The target is the Replication-relaxation protein from Clostridium.

Target sequence: MITDRDKEVLKWIEGYKAITLRQATELFFKGNYKGASRRMVQLEDMGVLKSYISKAKKEKVYYQEKKVNDHRLYIYDYLKELKRLGCKLIDVKIEPIYLDGLIRPDAYVLFRYEDYKYITLLEVDYTHYTDNIKMNTLYEKLYSERGNYKEFFGTFPMIVISRPSKGIRYNSSNFEVIYTDLSYSKLEQLLLQ

Starting binder sequence: NRIMARFRALFLAKGEDGDLSEEEIEAIVDKFVAKHGLSEEMRQEFLARAREYKEYYAAMRAQ

Here is the predicted structure of the unmutated complex.
């Protein structure tokens, strides 16, 4: 029997193509890992889902039609971590386009945390690198044109850069740039505190 | 820089729901200042910024 929760999981996979078990746990099973694990296996046994193991993430991934690369899974980990931290996701745009295509962040995420509504743009530097030239030229230009984008509400997003290694960090006088690892291990301290 | 970003996030949450009176703005700013132990100089800066956001949100609602 397909439940309402199952329908939400399937709607996610219809739109985003894949979900890891840990992502499903936080996004749809309220942190109940054992319940999520059991139910996702049941959906697979019914022929509704397929699965594989991501080598880089060492996690089970569920999909219907097409697998996704690990870069996309790191994008979805941001959404999972926000949910785990008690954020309510209001609007999510995967690979939005700004400046007529000159920049395409990995995600736009509008979310509420306690009495706060945050706007963030995410860059996952897994197979490519968001360097300080891109920050100093393109993101500063985006800031100067911020009024052209209603989804910025007259302000400007915090820029979240998720990457596996330390590197040279960009500091802006106009907007906040947050650097985190690919697992977002200190995201609460860096973004929400 | 971070404290300003948190203030913007607070005001985005409060201001989008409707027009805020001067008294409501002062209450929001005073609560934020008290929570974070901020100076009177910072309080004045946040009041000025809140009034700017109020004008922006009023213009957006008129569209």
């Amino acid at each position: 029997m397909i439940t309402d929760r199952d329908k939400e999981v399937l709607k996610w996979i219809e739109g985003y193509k894949a979900i890891t078990l840990r992502q499903a746990t936080e996004l749809f099973f309220k942190g109940n890992y054992k319940g999520a694990s059991r139910r996702m296996v049941q959906l697979e046994d019914m022929g509704v889902l397929k699965s594989y193991i991501s080598k880089a993430k060492k996690e089970k991934v569920y999909y219907q039609e097409k697998k996704v690369n690990d870069h996309r899974l790191y994008i979805y980990d941001y959404l999972k971590e926000l949910k785990r931290l008690g954020c309510k996701l209001i609007d999510v745009k995967i690979e939005p386009i700004y400046l007529d295509g000159l920049i395409r962040p990995d995600a736009y995420v509008l979310f509420r945390y306690e009495d706060y509504k945050y706007i963030t743009l995410l860059e996952v530097d897994y197979t490519h690198y968001t360097d300080n030239i891109k920050m100093n030229t393109l993101y500063e230009k985006l800031y100067s044109e911020r009024g052209n984008y209603k989804e910025f509400f007259g302000t400007f997003p915090m820029i979240v850069i998720s990457r596996p290694s330390k590197g040279i960090r960009y500091n802006s006088s106009n907007f906040e740039v947050i650097y985190t690892d690919l697992s977002y291990s200190k995201l609460e301290q860096l973004l929400l505190q | 820089n971070r404290i300003m970003a948190r203030f913007r996030a607070l005001f985005l949450a409060k201001g989008e729901d409707g027009d805020l009176s001067e008294e409501e703005i002062e209450a929001i700013v005073d609560k934020f200042v008290a929570k974070h132990g901020l100076s009177e100089e910072m309080r004045q800066e946040f009041l000025a910024r809140a009034r700017e956001y109020k004008e922006y949100y009023a213009a957006m609602r008129a569209q």

All structures and binding effects described here are computed from models, not measured.

What happens when the binder's arginine 8 is mutated to glutamate? Arg8 sits in helix 1 and hydrogen-bonds to the target's Thr155.

Computed binding goes up, and this variant becomes the reference, the design on which further mutations are made and judged. Glu8 keeps the hydrogen bond, while binder Tyr57 gains contact with target Phe153 and binder Arg2 stops packing against target Leu190. These contacts do not clearly explain the benefit of reversing the charge.

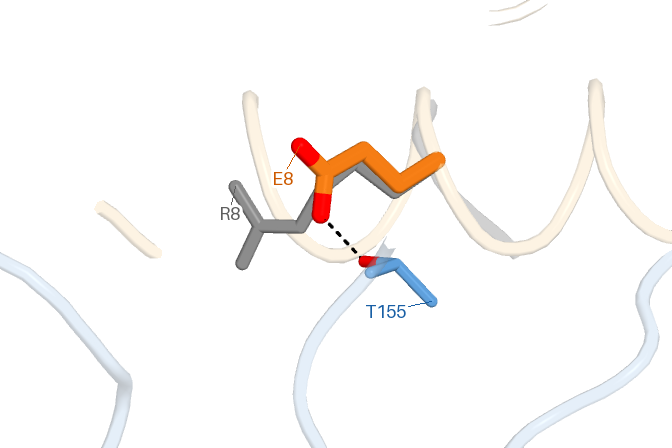
Arginine 8 (gray) to glutamate (orange), with the target's Thr155 in blue. Only one of the repeated predictions is pictured each time, with dashes for its possible hydrogen bonds; the text counts only contacts that most of the models share.

How does helix 1 take glutamate 8 to asparagine, alanine 9 to asparagine and leucine 12 to isoleucine together? Glu8 bonds to target Thr155. Ala9 rests against target Tyr116 and Tyr118 and shares a backbone hydrogen bond with Lys117, while Leu12 contacts target Lys117, Ile119 and Phe153.

The variant underperforms in silico and is dropped. Asn8 and Ile12 keep their predecessors' partners, but Asn9 lacks the backbone bond, and binder Ala5 leaves target Met158. Crowding at position 9 is plausible, though the three effects cannot be separated.

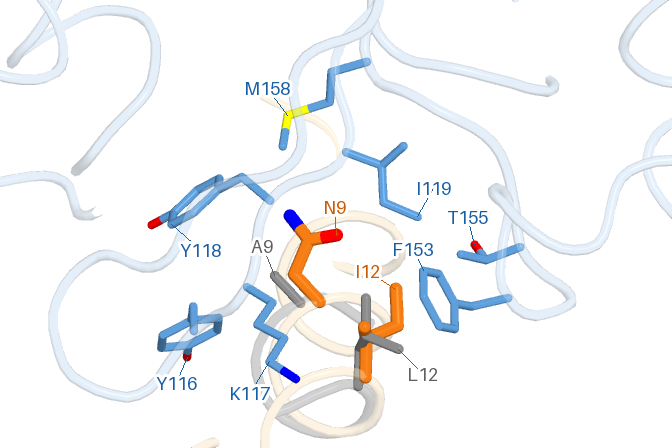
Alanine 9 to asparagine and leucine 12 to isoleucine, with target Tyr116, Lys117, Tyr118, Ile119 and Phe153.

What follows from combining arginine 6 to lysine, alanine 13 to glycine and lysine 31 to glutamate? In helix 1, Arg6 contacts target Tyr116 and Gln193 and hydrogen-bonds to Tyr118 and the backbone of Leu192 and Gln193. Ala13 lies against target Tyr116 and Lys117. Lys31, in helix 2, has no lasting target contact.

This combination is predicted to bind more tightly and becomes the reference. Lys6 retains the bonds to Tyr118 and Leu192, the Gly13 backbone bonds to target Arg112, and binder Lys14 gains a salt bridge to target Asp115. Losing a methyl group may let the helix end settle differently, but no single mutation can be credited.

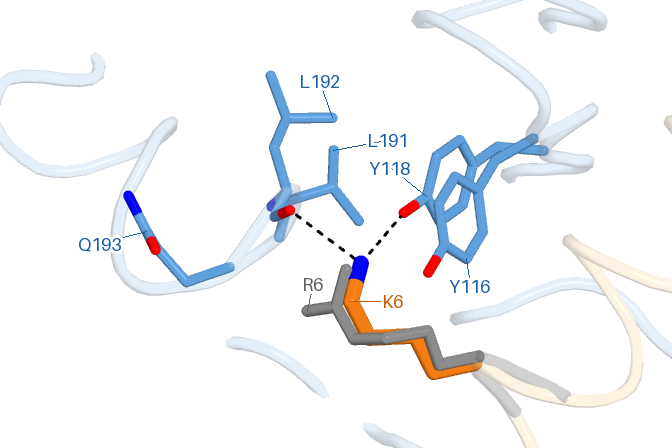
Arginine 6 to lysine, with target Tyr116, Tyr118, Leu192 and Gln193.

Does arginine 2 to lysine matter? Near the start of helix 1, Arg2 meets target Glu176 through packing and a backbone hydrogen bond, and also bonds to the backbone of target Leu190.

Computed binding is about the same, so the reference stands. Lys2 holds on to Glu176 but loses the Leu190 bond, which suggests that bond contributes little.

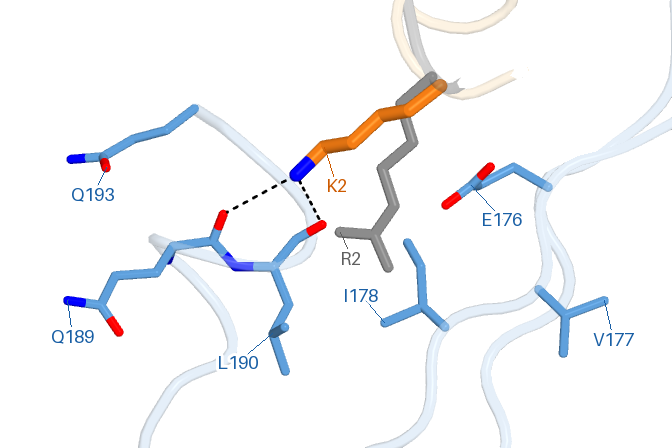
Arginine 2 to lysine, with target Glu176, Gln189 and Leu190.

What about lysine 14 to arginine? Lys14, late in helix 1, lies against target Asp115 and forms a salt bridge with it.

The prediction hardly moves, and the reference keeps lysine. Arg14 makes the same contacts, as expected of another long, positive side chain.

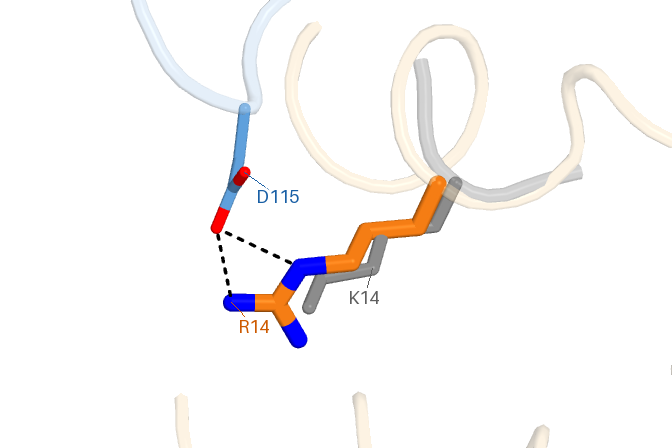
Lysine 14 to arginine, with target Asp115.

How does leucine 12 to aspartate fare? From helix 1, Leu12 nestles among the target's Lys117, Ile119 and Phe153.

The variant is a far poorer predicted binder and is discarded. It cannot be placed reliably on the target, so its contacts are unknown. Aspartate probably brings a charge that is costly to shield from water into a largely nonpolar patch, while giving up leucine's packing.

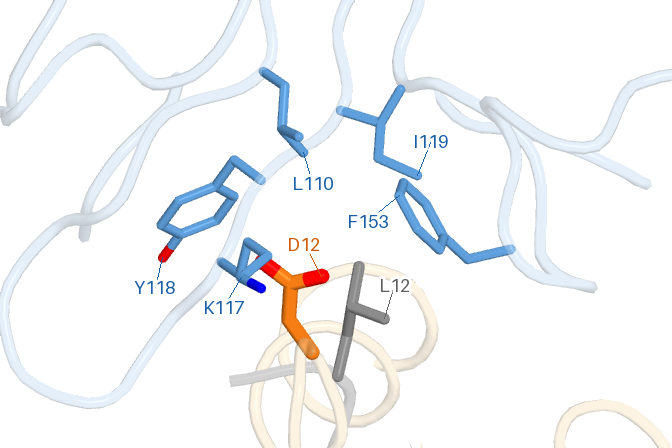
Leucine 12 to aspartate, laid onto the reference pose, with target Lys117, Ile119 and Phe153.

What is the effect of lysine 35 to alanine? This helix 2 residue only grazes target Tyr116.

The two designs are about level in silico, and the reference stays. Ala35 has no persistent partner, suggesting that lysine added little. Binder Asn1 picks up contacts with target Ser172, Ser173 and Phe175, without evident benefit.

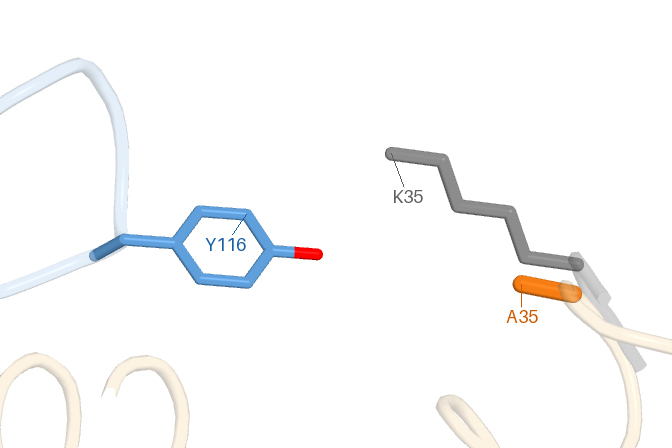
Lysine 35 to alanine, with target Tyr116.

Where does lysine 6 to tryptophan lead? Lys6 leans on target Tyr116 and hydrogen-bonds to Tyr118 and the Leu192 backbone.

Predicted binding is essentially unchanged, so Lys6 remains. Trp6 instead bonds to the backbone of target Leu191 and lies against Gln193, while binder Tyr56 loses target Phe153. The large ring's new contacts may offset those given up.

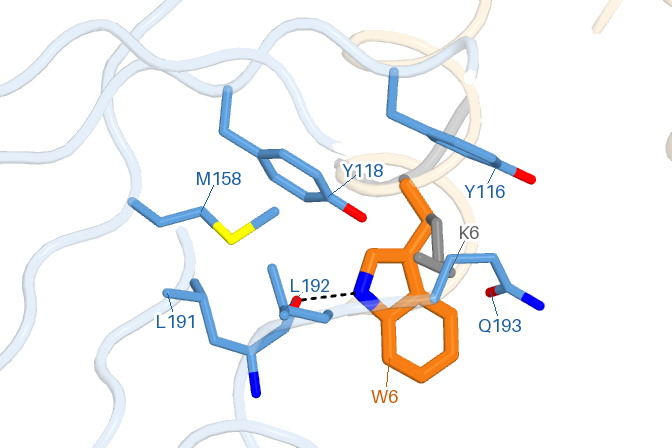
Lysine 6 to tryptophan, with target Tyr116, Tyr118, Leu191 and Gln193.

What does glutamate 8 to glutamine do? In the current reference, Glu8 makes only glancing contact with target Thr155.

The mutation is computed to be neutral and is not kept. Gln8 settles against Thr155, binder Asn1 gains target Ser172, Ser173 and Phe175, and binder Tyr56 loses target Phe153. A negative charge seems unnecessary here, so the earlier gain may have come from removing arginine.

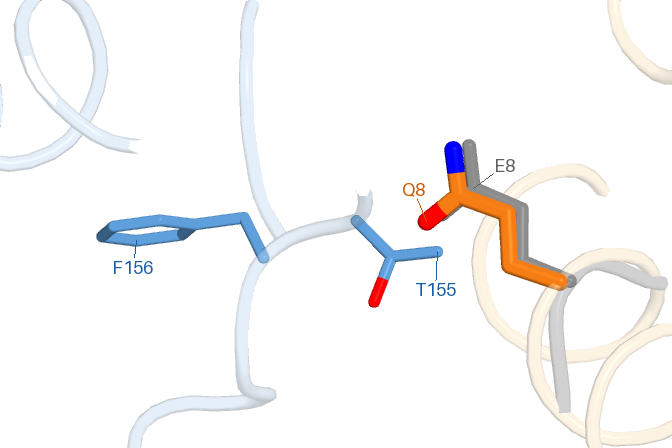
Glutamate 8 to glutamine, with target Thr155 and Phe156.

How do arginine 2 to alanine, leucine 10 to valine and tyrosine 53 to glutamate act together? In helix 1, Arg2 engages target Glu176 and Leu190, and Leu10 covers target Asp115 and Tyr116. Tyr53, in helix 3, rests on target Phe153 and Thr155.

Computed binding goes down sharply, and none of the three is retained. No dependable bound arrangement emerges. Shortening two contact residues and placing a charge beside Phe153 could each contribute, but their shares are unknown.

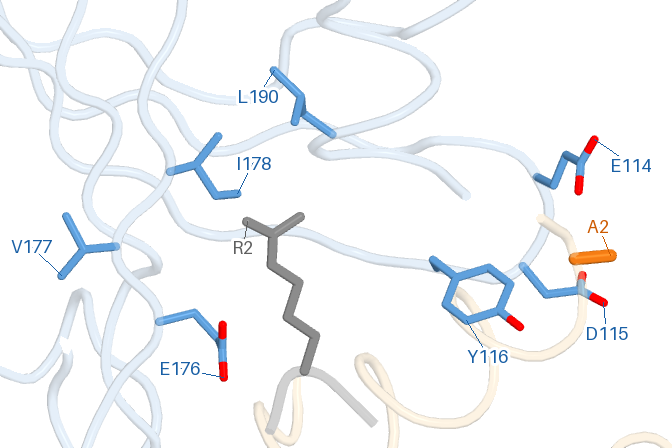
Arginine 2 to alanine, laid onto the reference pose, with target residues including Glu176 and Leu190.

What comes of lysine 14 to valine? Lys14 supplies the salt bridge to target Asp115.

The variant roughly ties the reference in silico and does not replace it. Val14 merely brushes Asp115, while binder Asn1 gains target Ser172 and Ser173. Either the bridge is worth little, as is common on exposed surfaces, or the new contacts compensate.

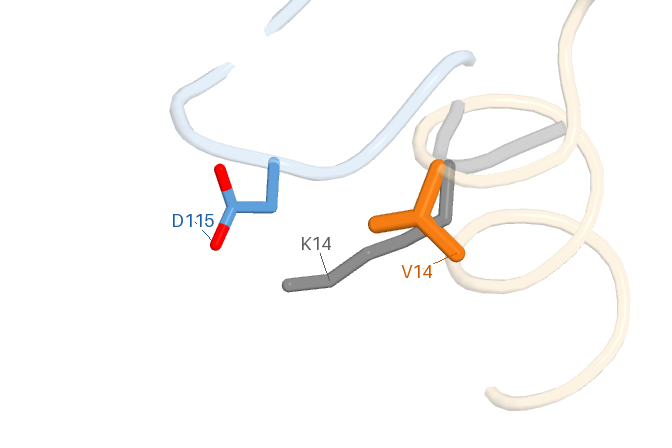
Lysine 14 to valine, with target Asp115.

How does the interface respond to alanine 9 to serine? Ala9 sits against target Tyr116 and Tyr118, its backbone bonded to that of target Lys117.

The variant is predicted to bind much more weakly, so alanine stays. Ser9 contacts Tyr116 and Lys117 and bonds to the latter's backbone, but the backbone-to-backbone bond and Tyr118 packing disappear. Binder Lys6 loses its Tyr118 bond, and binder Arg2 and Ala5 lose packing with target Glu176 and Met158, although binder Lys35 gains a bond to Tyr116. Satisfying a hydroxyl in this tight spot probably shifts the helix.

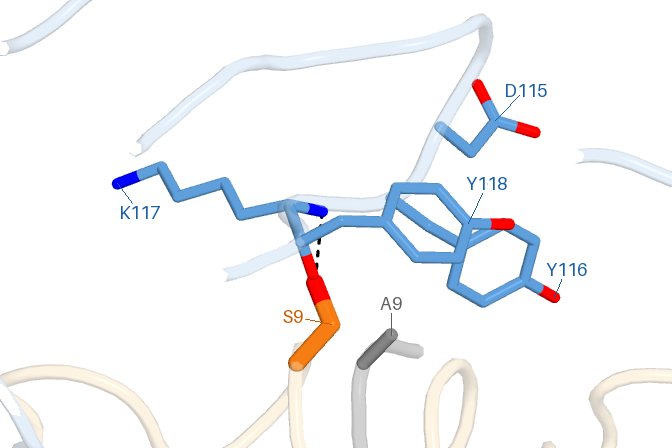
Alanine 9 to serine, with target Tyr116, Lys117 and Tyr118.

What if the mutation is lysine 6 to glutamate? Lys6 touches target Tyr116 and donates hydrogen bonds to Tyr118 and the Leu192 backbone.

It is computed to be unfavorable and is set aside. Glu6 loses both bonds and bonds to Tyr116 instead. Binder Asn1 and Lys35 gain hydrogen bonds, but Ala5 leaves target Met158. Arginine, lysine and tryptophan can all donate a hydrogen bond to backbone carbonyls at the target's C-terminal end; glutamate cannot, which may explain the difference.

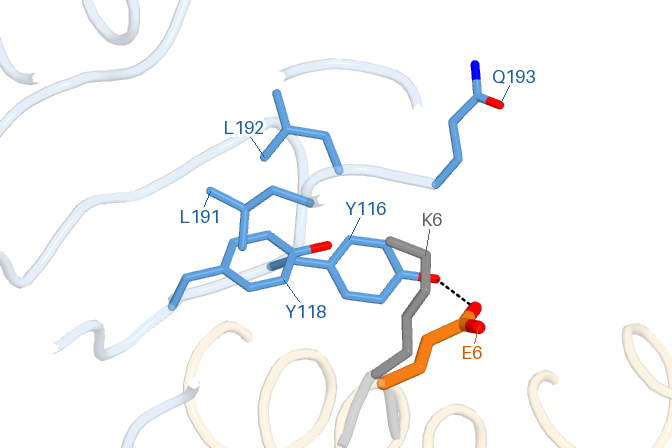
Lysine 6 to glutamate, with target Tyr116, Tyr118 and Leu192.

Does glutamine 63 to histidine alter the prediction? Gln63, at the binder's tail, makes faint contact with target Lys150.

Computed binding holds steady, and the reference is unchanged. His63 finds no stable partner, although binder Glu16 adds packing against target Lys117. The tail appears to be peripheral.

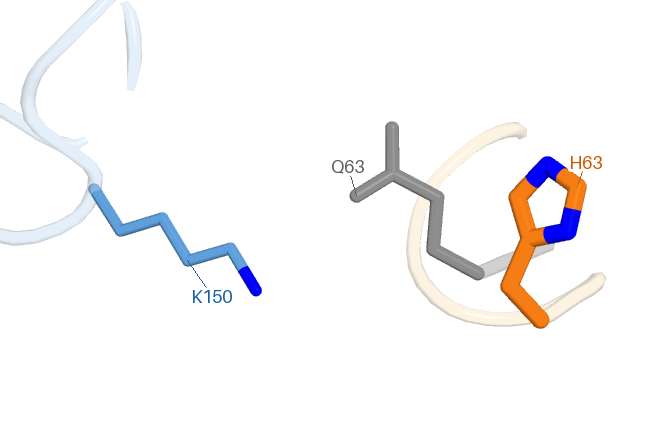
Glutamine 63 to histidine, with target Lys150.

What results from tyrosine 53 to leucine? Tyr53 reaches from helix 3 to the target's Phe153 and Thr155.

This variant outperforms the reference in silico and takes its place. Leu53 lies against target Gly154 and Thr155, and binder Tyr57 gains a hydrogen bond to the Phe153 backbone. Binder Ala5 loses target Met158, and binder Glu16 loses a salt bridge to target Arg112. A smaller nonpolar side chain may let helix 3 fit this target loop more closely.

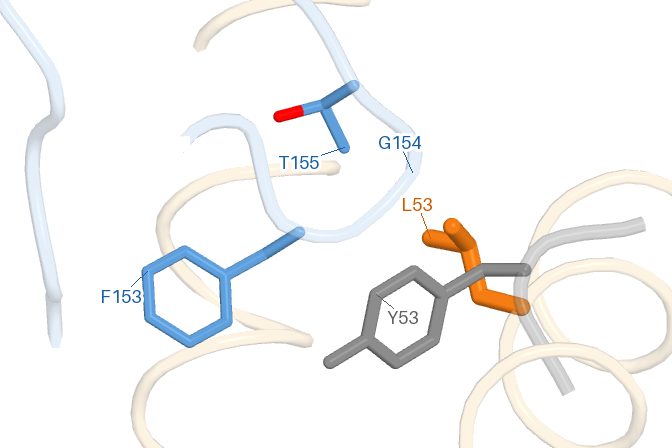
Tyrosine 53 to leucine, with target Phe153, Gly154 and Thr155.

The best design overall is a far better predicted binder than the start, and carries Lys6, Glu8, Gly13, Glu31 and Leu53.

Final sequence: NRIMAKFEALFLGKGEDGDLSEEEIEAIVDEFVAKHGLSEEMRQEFLARARELKEYYAAMRAQ

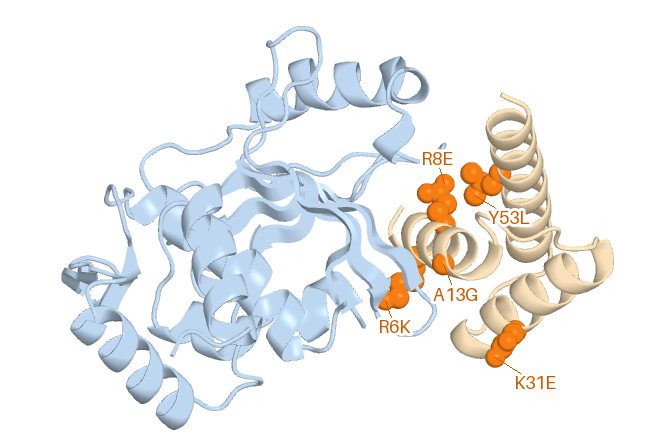
The final complex, with the target pale blue, the binder pale orange and side chains that differ from the start as orange spheres.

The predictions favor a binder that lays helix 1 along the target's Asp115 to Ile119 and sets helix 3 against its Phe153 to Thr155 loop. On helix 1, they call most clearly for a small nonpolar alanine at position 9 and a hydrophobic residue such as leucine at 12. Position 6 suits a hydrogen-bond donor long enough to reach the target's C-terminal backbone, and position 8 does better with glutamate or glutamine than with arginine. On helix 3, leucine is preferred to tyrosine at 53, with binder Tyr56 and Tyr57 meeting target Phe153. Gly13 and Glu31 are supported only in combination with Lys6. Binder positions 14, 35 and 63 tolerate the substitutions tried, and position 2 accepts lysine.

The predictions argue against polar side chains at binder position 9, even one as small as serine, against negative charge at 6 or 12, and against combining shorter residues at 2 and 10 with glutamate at 53.